Researcher: The target is an Immunity protein 35 domain-containing protein from Actinomadura.

Target sequence: MDAMKHETTAPVSDEEFQRGRLAALGRAVEELTPLRAVVQQPADQGLILYVTRAYNSDIRETVSCRRHRDGWWFFYEWGDPICLADDTMRAARHVASIMGIRI

Starting nanobody, numbered sequentially along the chain: EVQLVESGGGLVQPGGSLRLSCAASGRTFEIYKNGWFRQAPGQEREFVALIRVAYGPTDYSDSAKGRFTISRDNAKNTVYLQMNSLKPEDTGVYFCAAKGIGDNNKKYWGQGTQVTVSS

Predicted complex (target, then binder):
Amino acid sequence: MDAMKHETTAPVSDEEFQRGRLAALGRAVEELTPLRAVVQQPADQGLILYVTRAYNSDIRETVSCRRHRDGWWFFYEWGDPICLADDTMRAARHVASIMGIRI
Amino acid sequence: EVQLVESGGGLVQPGGSLRLSCAASGRTFEIYKNGWFRQAPGQEREFVALIRVAYGPTDYSDSAKGRFTISRDNAKNTVYLQMNSLKPEDTGVYFCAAKGIGDNNKKYWGQGTQVTVSS
């Protein structure tokens, strides 16, 4: 039992929180799969995790993190929800599945 | 290089049902994901449902869960949206979408079919 993550609950901006969650998801995806996952923030746009296959990628997905119902959630580019942003491993496995990676 | 044609929209009373169809032609073997979106006047196009062709679960928006069912007939390259217990807030133009492999993340859209739910 360790709630130490919540000891640093000093206010962070929504953007800083989103970046942290998307970066954590990107690391989980790259740990589980040969996919590449990079957080980017196109000019004047929200933060996006780009997930691609290796060289000459033939499938690309994007993931965003935003408020939904009673928490922060990951979403694919079409607005389909993935899961709560706290559950990065569940999200990473789902990303692997839709990208055709068998784990 | 994929063309999508929606059909099945119309006028229906609250509580009624409609079944939308989306026929795909062209390089349909590269499609890995199909979806339905809708747009009410003055609003942004919103996600309704999706289905992954080869693998993965179906997904629904909160407003569609329990009332709408997306399905696919692979032999016909056709995606369906069964809409039950329709409400006035479901009114809008429904668009079929497809996402293809190897097209630099290209998303294909149909022209849309109007759904109107009113008493």

Modeller: Every structure and binding change here is a computational prediction, not an observation.

Researcher: True or false: phenylalanine in place of the binder's Arg52 would boost predicted affinity.

Modeller: False; predicted affinity stays level. This CDR2 position keeps touching the target's Ile98 but loses its salt bridge to Asp80. The binder's Lys107 gains one to the target's Glu77, which may compensate. The starting design remains the parent, the best so far, on which each mutant is built.

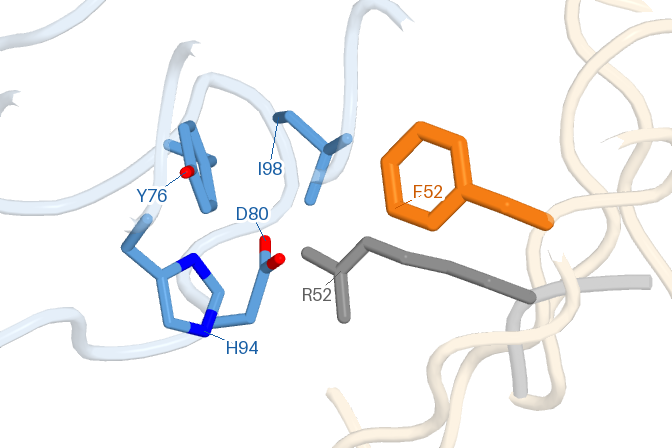
Phenylalanine in place of Arg52 near the target's Asp80 and Ile98, with the old side chain gray, the new one orange and target residues blue. Throughout, dashed lines are the polar contacts of just the one model drawn; the text counts only contacts that most of the models share.

Researcher: How does lysine in place of the binder's Tyr32 look for binding?

Modeller: Poor; predicted binding deteriorates. In CDR1, the tyrosine only grazes the target's Arg60 and Glu61. The mutant has no reliable pose, so the cause is unclear.

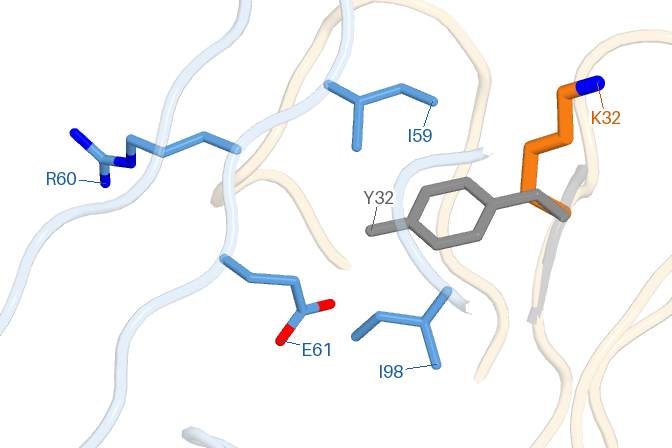
Lysine in place of Tyr32, shown on the parent's pose near the target's Arg60 and Glu61.

Researcher: Do glutamate in place of the binder's Asp59, histidine in place of Ala98 and leucine in place of Gly102 weaken the interaction?

Modeller: No, the modelled interaction is essentially unaffected. In CDR2, Asp59 sits against the target's like-charged Asp80, whereas the longer glutamate hydrogen-bonds to the target's His94. In CDR3, position 98 still skims the target's Trp78, and position 102 loses its faint touch on Asp58. A benefit and a cost could be cancelling.

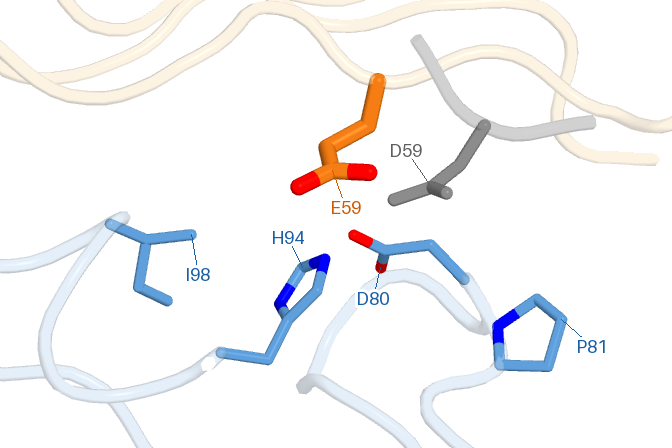
Glutamate in place of Asp59, with the target's Asp80 and His94.

Researcher: Is serine in place of the binder's Gly35 a gain-of-affinity change?

Modeller: No, it reduces predicted affinity. This CDR1 glycine lies at the edge of the target's Trp78. Even a small side chain may crowd the ring, though the mutant's pose is too uncertain to confirm that.

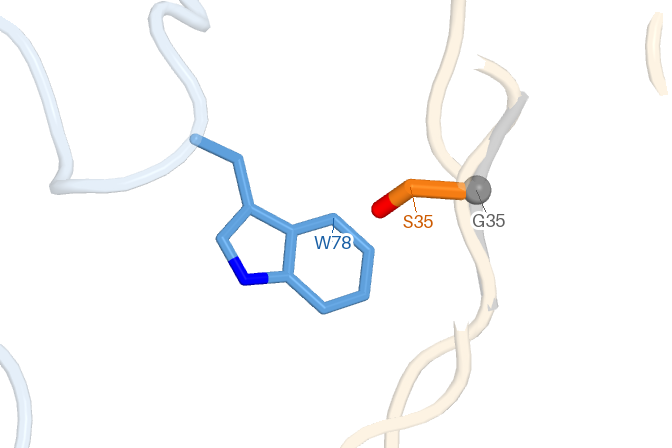
Serine in place of Gly35, shown on the parent's pose beside the target's Trp78.

Researcher: True or false: threonine in place of the binder's Asn105 would raise predicted affinity.

Modeller: False; it comes out level, with some doubt because the mutant cannot be placed reliably. The CDR3 asparagine only brushes the target's Arg60, so there may be little to lose.

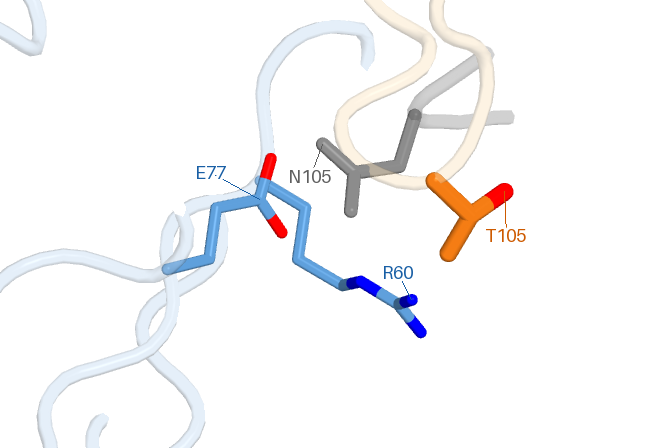
Threonine in place of Asn105, shown on the parent's pose near the target's Arg60 and Glu77.

Researcher: How does phenylalanine in place of that same Asn105 look?

Modeller: Unremarkable, with predicted binding unchanged. The ring rests against the target's Arg60, as aromatics often do with arginine. But the binder's framework Phe47 loses contact with the target's Trp78 and Gly79, possibly offsetting that.

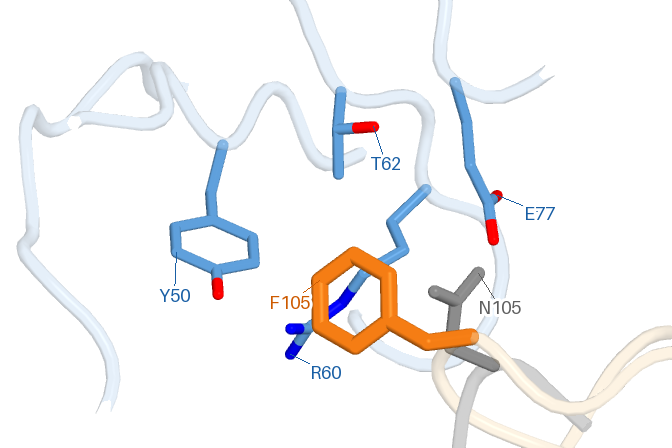
Phenylalanine in place of Asn105 near the target's Arg60, with the parent laid onto the mutant's pose.

Researcher: Do alanine in place of the binder's Lys33, phenylalanine in place of Tyr55 and glutamate in place of Gly102 weaken the interaction?

Modeller: Yes, the modelled interaction weakens, and no dependable pose emerges. Lys33, in CDR1, forms a salt bridge with the target's Glu61 and lies against Trp78. The other two only graze the target, at Ser97 and Asp58 respectively. Losing the lysine is a plausible cause, but this mutant doesn't isolate it.

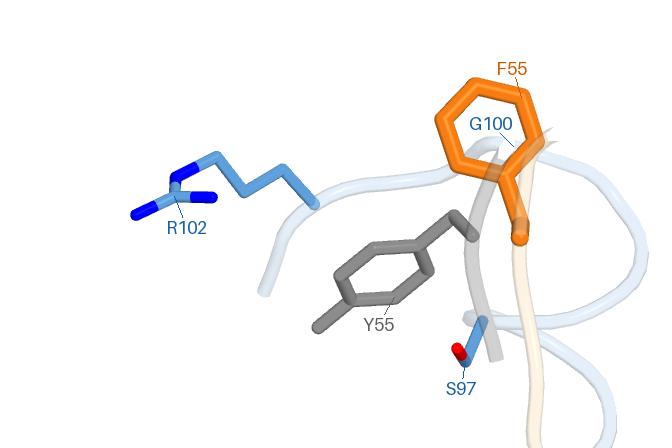
Phenylalanine in place of Tyr55, with the target's Ser97, Gly100 and Arg102.

Researcher: Is valine in place of the binder's Ala97 a gain-of-affinity change?

Modeller: No, predicted affinity is unchanged. Both side chains, at the base of CDR3, sit against the target's Trp78. The extra hydrophobic bulk seems to fit without adding anything.

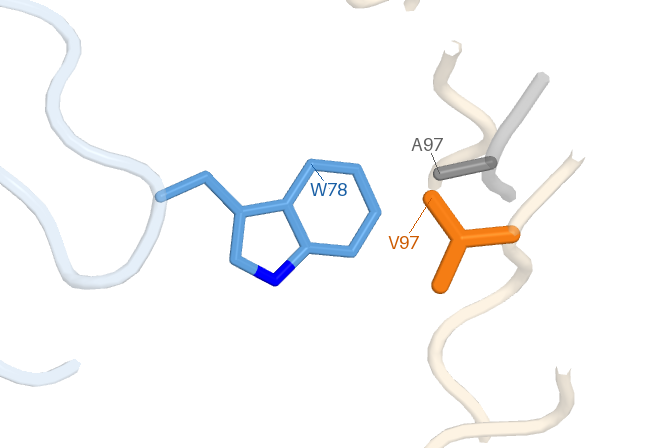
Valine in place of Ala97, beside the target's Trp78.

Researcher: True or false: glutamate in place of the binder's Lys33 would improve predicted affinity.

Modeller: False; predicted affinity goes down. The pose is uncertain, but an acid cannot keep the salt bridge to the target's Glu61 and would probably repel it. Both mutants lacking this lysine fare worse, which suggests its positive charge matters.

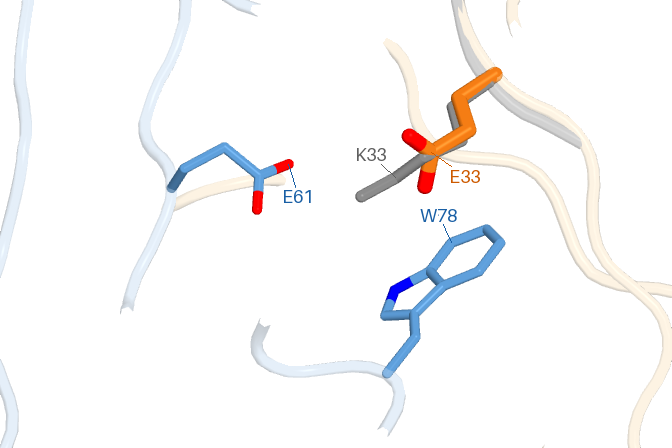
Glutamate in place of Lys33, shown on the parent's pose near the target's Glu61 and Trp78.

Researcher: How does glycine in place of the binder's Asp59 look for binding?

Modeller: Very promising: predicted binding improves greatly. Glycine hardly reaches the target's Asp80, which probably relieves repulsion between the two acids. The earlier glutamate kept the negative charge, and that mutant showed no net gain. Elsewhere, the binder's Lys33 gains a salt bridge to the target's Glu77, and Tyr55 leans on and hydrogen-bonds to the target's Arg53. This mutant becomes the parent.

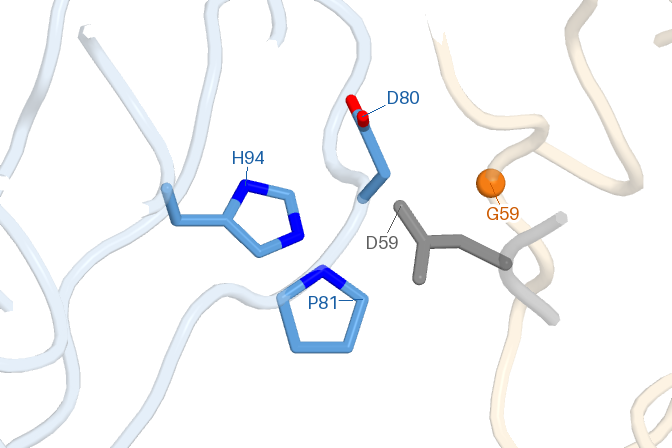
Glycine in place of Asp59, with the target's Asp80, Pro81 and His94.

Researcher: Do histidine in place of the binder's Tyr32, leucine in place of Tyr55 and threonine in place of Gly102 weaken the interaction?

Modeller: No, the modelled interaction is much the same. Leucine gives up Tyr55's hold on the target's Arg53, Met99 and Gly100, and only skims Ile98 and Gly100. Histidine loses a faint contact with the target's Arg60, while threonine still brushes Asp58. The contacts don't explain why these losses cost so little.

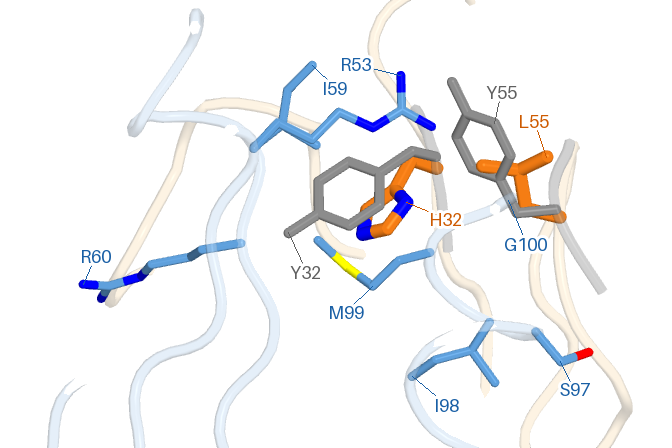
Leucine in place of Tyr55 and histidine in place of Tyr32, with the target's Arg53, Arg60, Met99 and Gly100.

Researcher: Are arginine in place of the binder's Gly35, isoleucine in place of Leu50 and alanine in place of Gly102 a gain-of-affinity combination?

Modeller: No, predicted affinity falls sharply, with no trustworthy pose. In the parent, Gly35 borders the target's Trp78, and Leu50 in CDR2 lies against Trp78 and Asp80. Arginine could crowd the tryptophan, as serine may, but the other changes could share the blame.

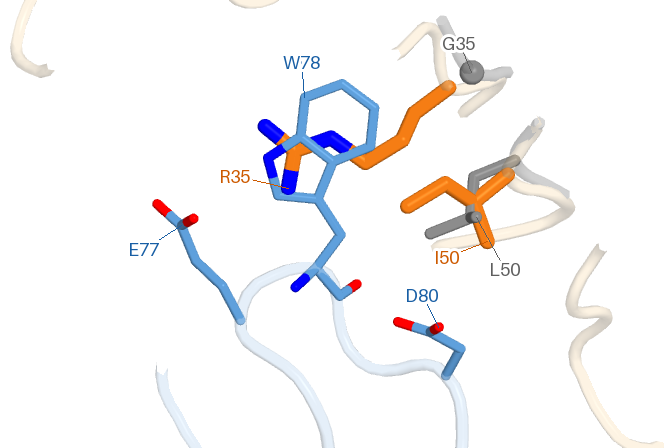
Isoleucine in place of Leu50 and arginine in place of Gly35, shown on the parent's pose near the target's Trp78 and Asp80.

Researcher: True or false: phenylalanine in place of the binder's Tyr55, threonine in place of Pro57 and arginine in place of Lys107 would boost predicted affinity.

Modeller: True, predicted affinity goes up, and this is the new parent. In CDR2, phenylalanine loses the hydrogen bond and contact with the target's Arg53 but stays on Met99 and Gly100, a nonpolar patch suited to its ring. Threonine keeps proline's contact with the target's Ile98, and the CDR3 arginine keeps lysine's with Trp78. These contacts don't account for the gain, and no single change can be credited.

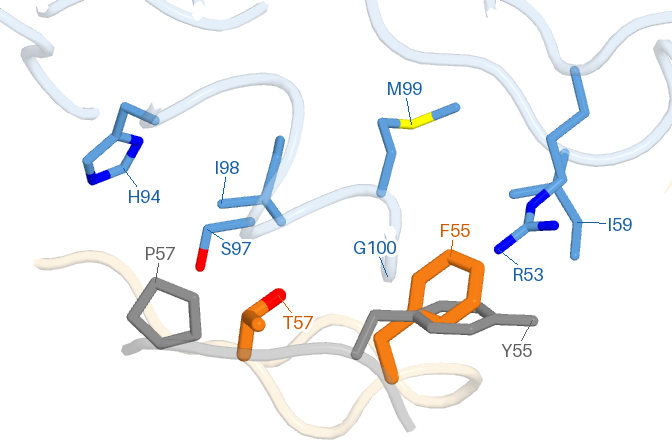
Phenylalanine in place of Tyr55 and threonine in place of Pro57, with the target's Arg53, Ile98, Met99 and Gly100.

Researcher: How does histidine in place of the binder's Phe55 look?

Modeller: Neutral, with predicted binding unchanged. The more polar ring keeps the target's Gly100 but leaves Met99. The target's Glu61 trades its salt bridge with the binder's Lys33 for a hydrogen bond with Tyr32, and the binder's Gly102 gains a backbone hydrogen bond to the target's Asp58. These shifts may balance, and Phe55 stays.

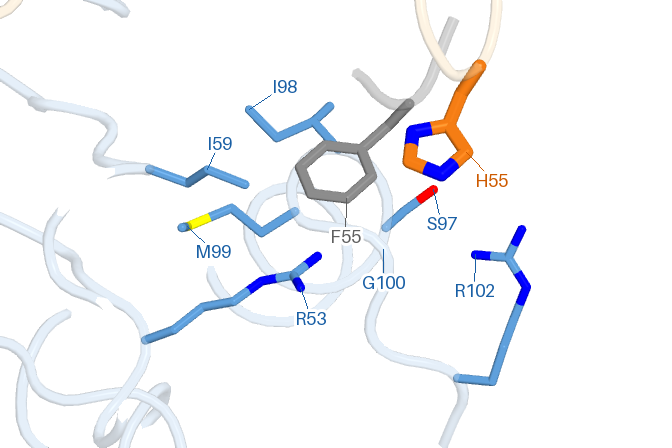
Histidine in place of Phe55, with the target's Ile98, Met99 and Gly100.

Researcher: Do serine in place of the binder's Thr57, aspartate in place of Gly59 and leucine in place of Ile101 weaken the interaction?

Modeller: Yes, the modelled interaction weakens greatly. Aspartate again puts a negative charge against the target's Asp80. Serine loosens the contact with the target's Ile98, and leucine, in CDR3, loses a light touch on Asp58. Aspartate is the likeliest cause, given how much removing it helps, though the others may contribute.

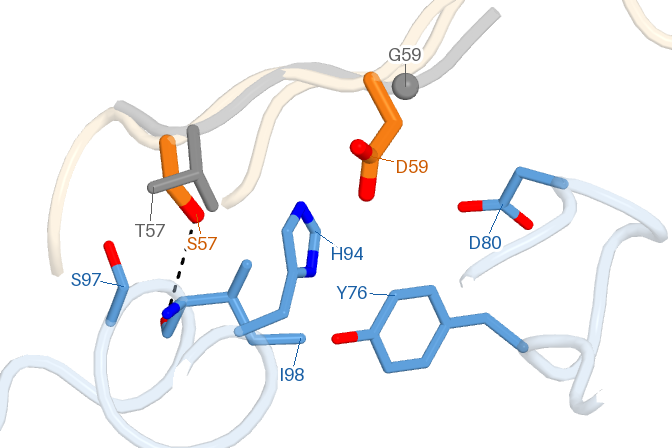
Aspartate in place of Gly59 and serine in place of Thr57, with the target's Asp80 and Ile98.

Researcher: Is serine in place of the binder's Lys99 a gain-of-affinity change?

Modeller: Yes, predicted affinity improves, making this the parent. The CDR3 lysine's salt bridge to the target's Glu77 disappears, and serine merely grazes Trp78. However, the binder's Tyr32 now hydrogen-bonds to the target's Glu61, Arg52 settles against that same glutamate, and Asn104 hydrogen-bonds to the backbone of the target's Arg60. A smaller side chain may let the loops seat better.

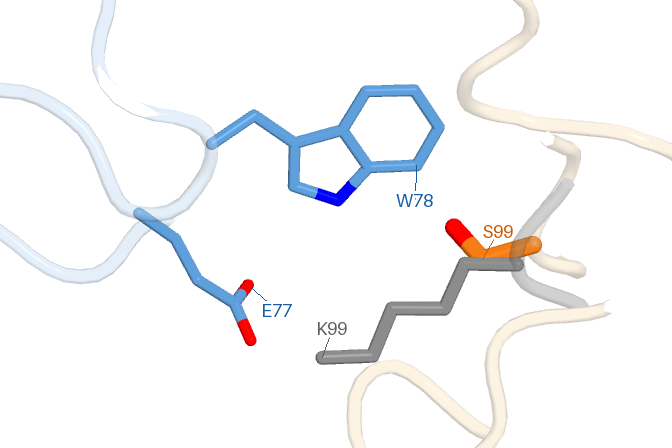
Serine in place of Lys99, with the target's Glu77 and Trp78.

Researcher: True or false: serine in place of the binder's Gly35, isoleucine in place of Leu50 and glutamate in place of Arg107 would raise predicted affinity.

Modeller: False; predicted affinity drops steeply, and the pose is unreliable. All three positions surround the target's Trp78 in the parent. Serine at 35 is unfavorable by itself, isoleucine alters the shape against the ring, and glutamate brings an acid toward an acidic loop. Their shares can't be separated.

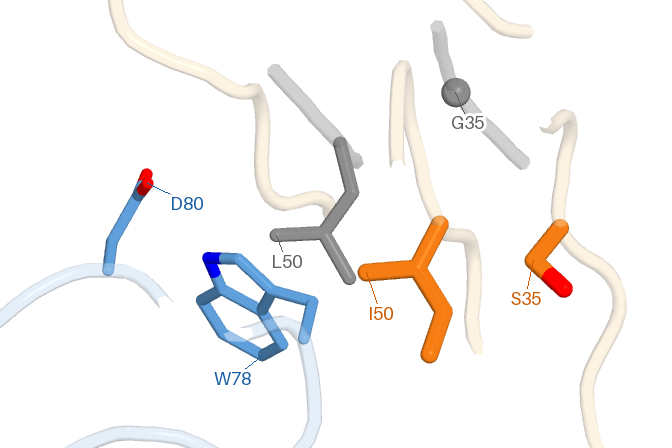
Isoleucine in place of Leu50 and serine in place of Gly35, with the target's Trp78 and Asp80.

Researcher: Which design is best overall?

Modeller: The mutant that introduces Ser99, which also carries Phe55, Thr57, Gly59 and Arg107. Its predicted binding is far better than the start's, with a confidently modelled interface.

Final sequence: EVQLVESGGGLVQPGGSLRLSCAASGRTFEIYKNGWFRQAPGQEREFVALIRVAFGTTGYSDSAKGRFTISRDNAKNTVYLQMNSLKPEDTGVYFCAASGIGDNNKRYWGQGTQVTVSS

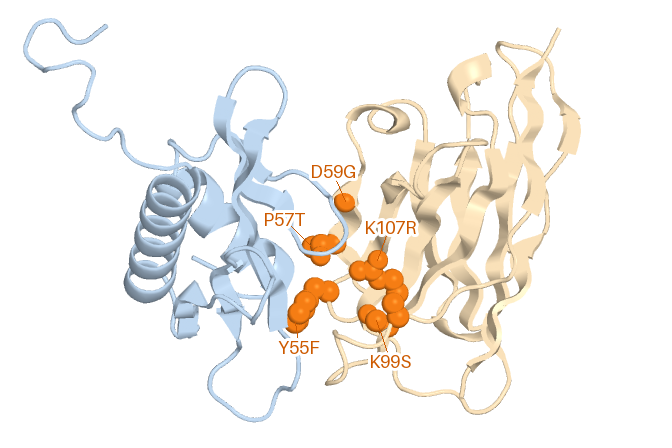
The final complex, with the target pale blue, the binder pale orange and side chains that differ from the start as orange spheres.

Researcher: What does this target want from a binder?

Modeller: The predictions favor a largely hydrophobic cradle for the target's Trp78, made from the binder's Phe37, Phe47, Leu50 and Ala97 and flanked by Lys33 and Arg107. Glycine at binder position 35 appears to leave the ring room.

They also favor well-placed positive charges. The binder's Lys33 pairs with the target's Glu61 and Glu77, and Arg52 with Glu61 and Asp80, although phenylalanine is tolerated at 52 in the starting design. More charge isn't always better, since serine beats lysine at binder position 99.

Around the rim, the binder's Phe55 and Thr57 cover the target's Ile98 to Gly100, with some latitude at 55. The binder's Tyr32 and Asn104 hydrogen-bond to the target's Glu61 and Arg60, and Asp62 meets its His68 and Arg69.

On the binder, the predictions argue against lysine at 32, a side chain at 35 and an acid at 33. Above all, they favor glycine over aspartate at 59, facing the target's Asp80.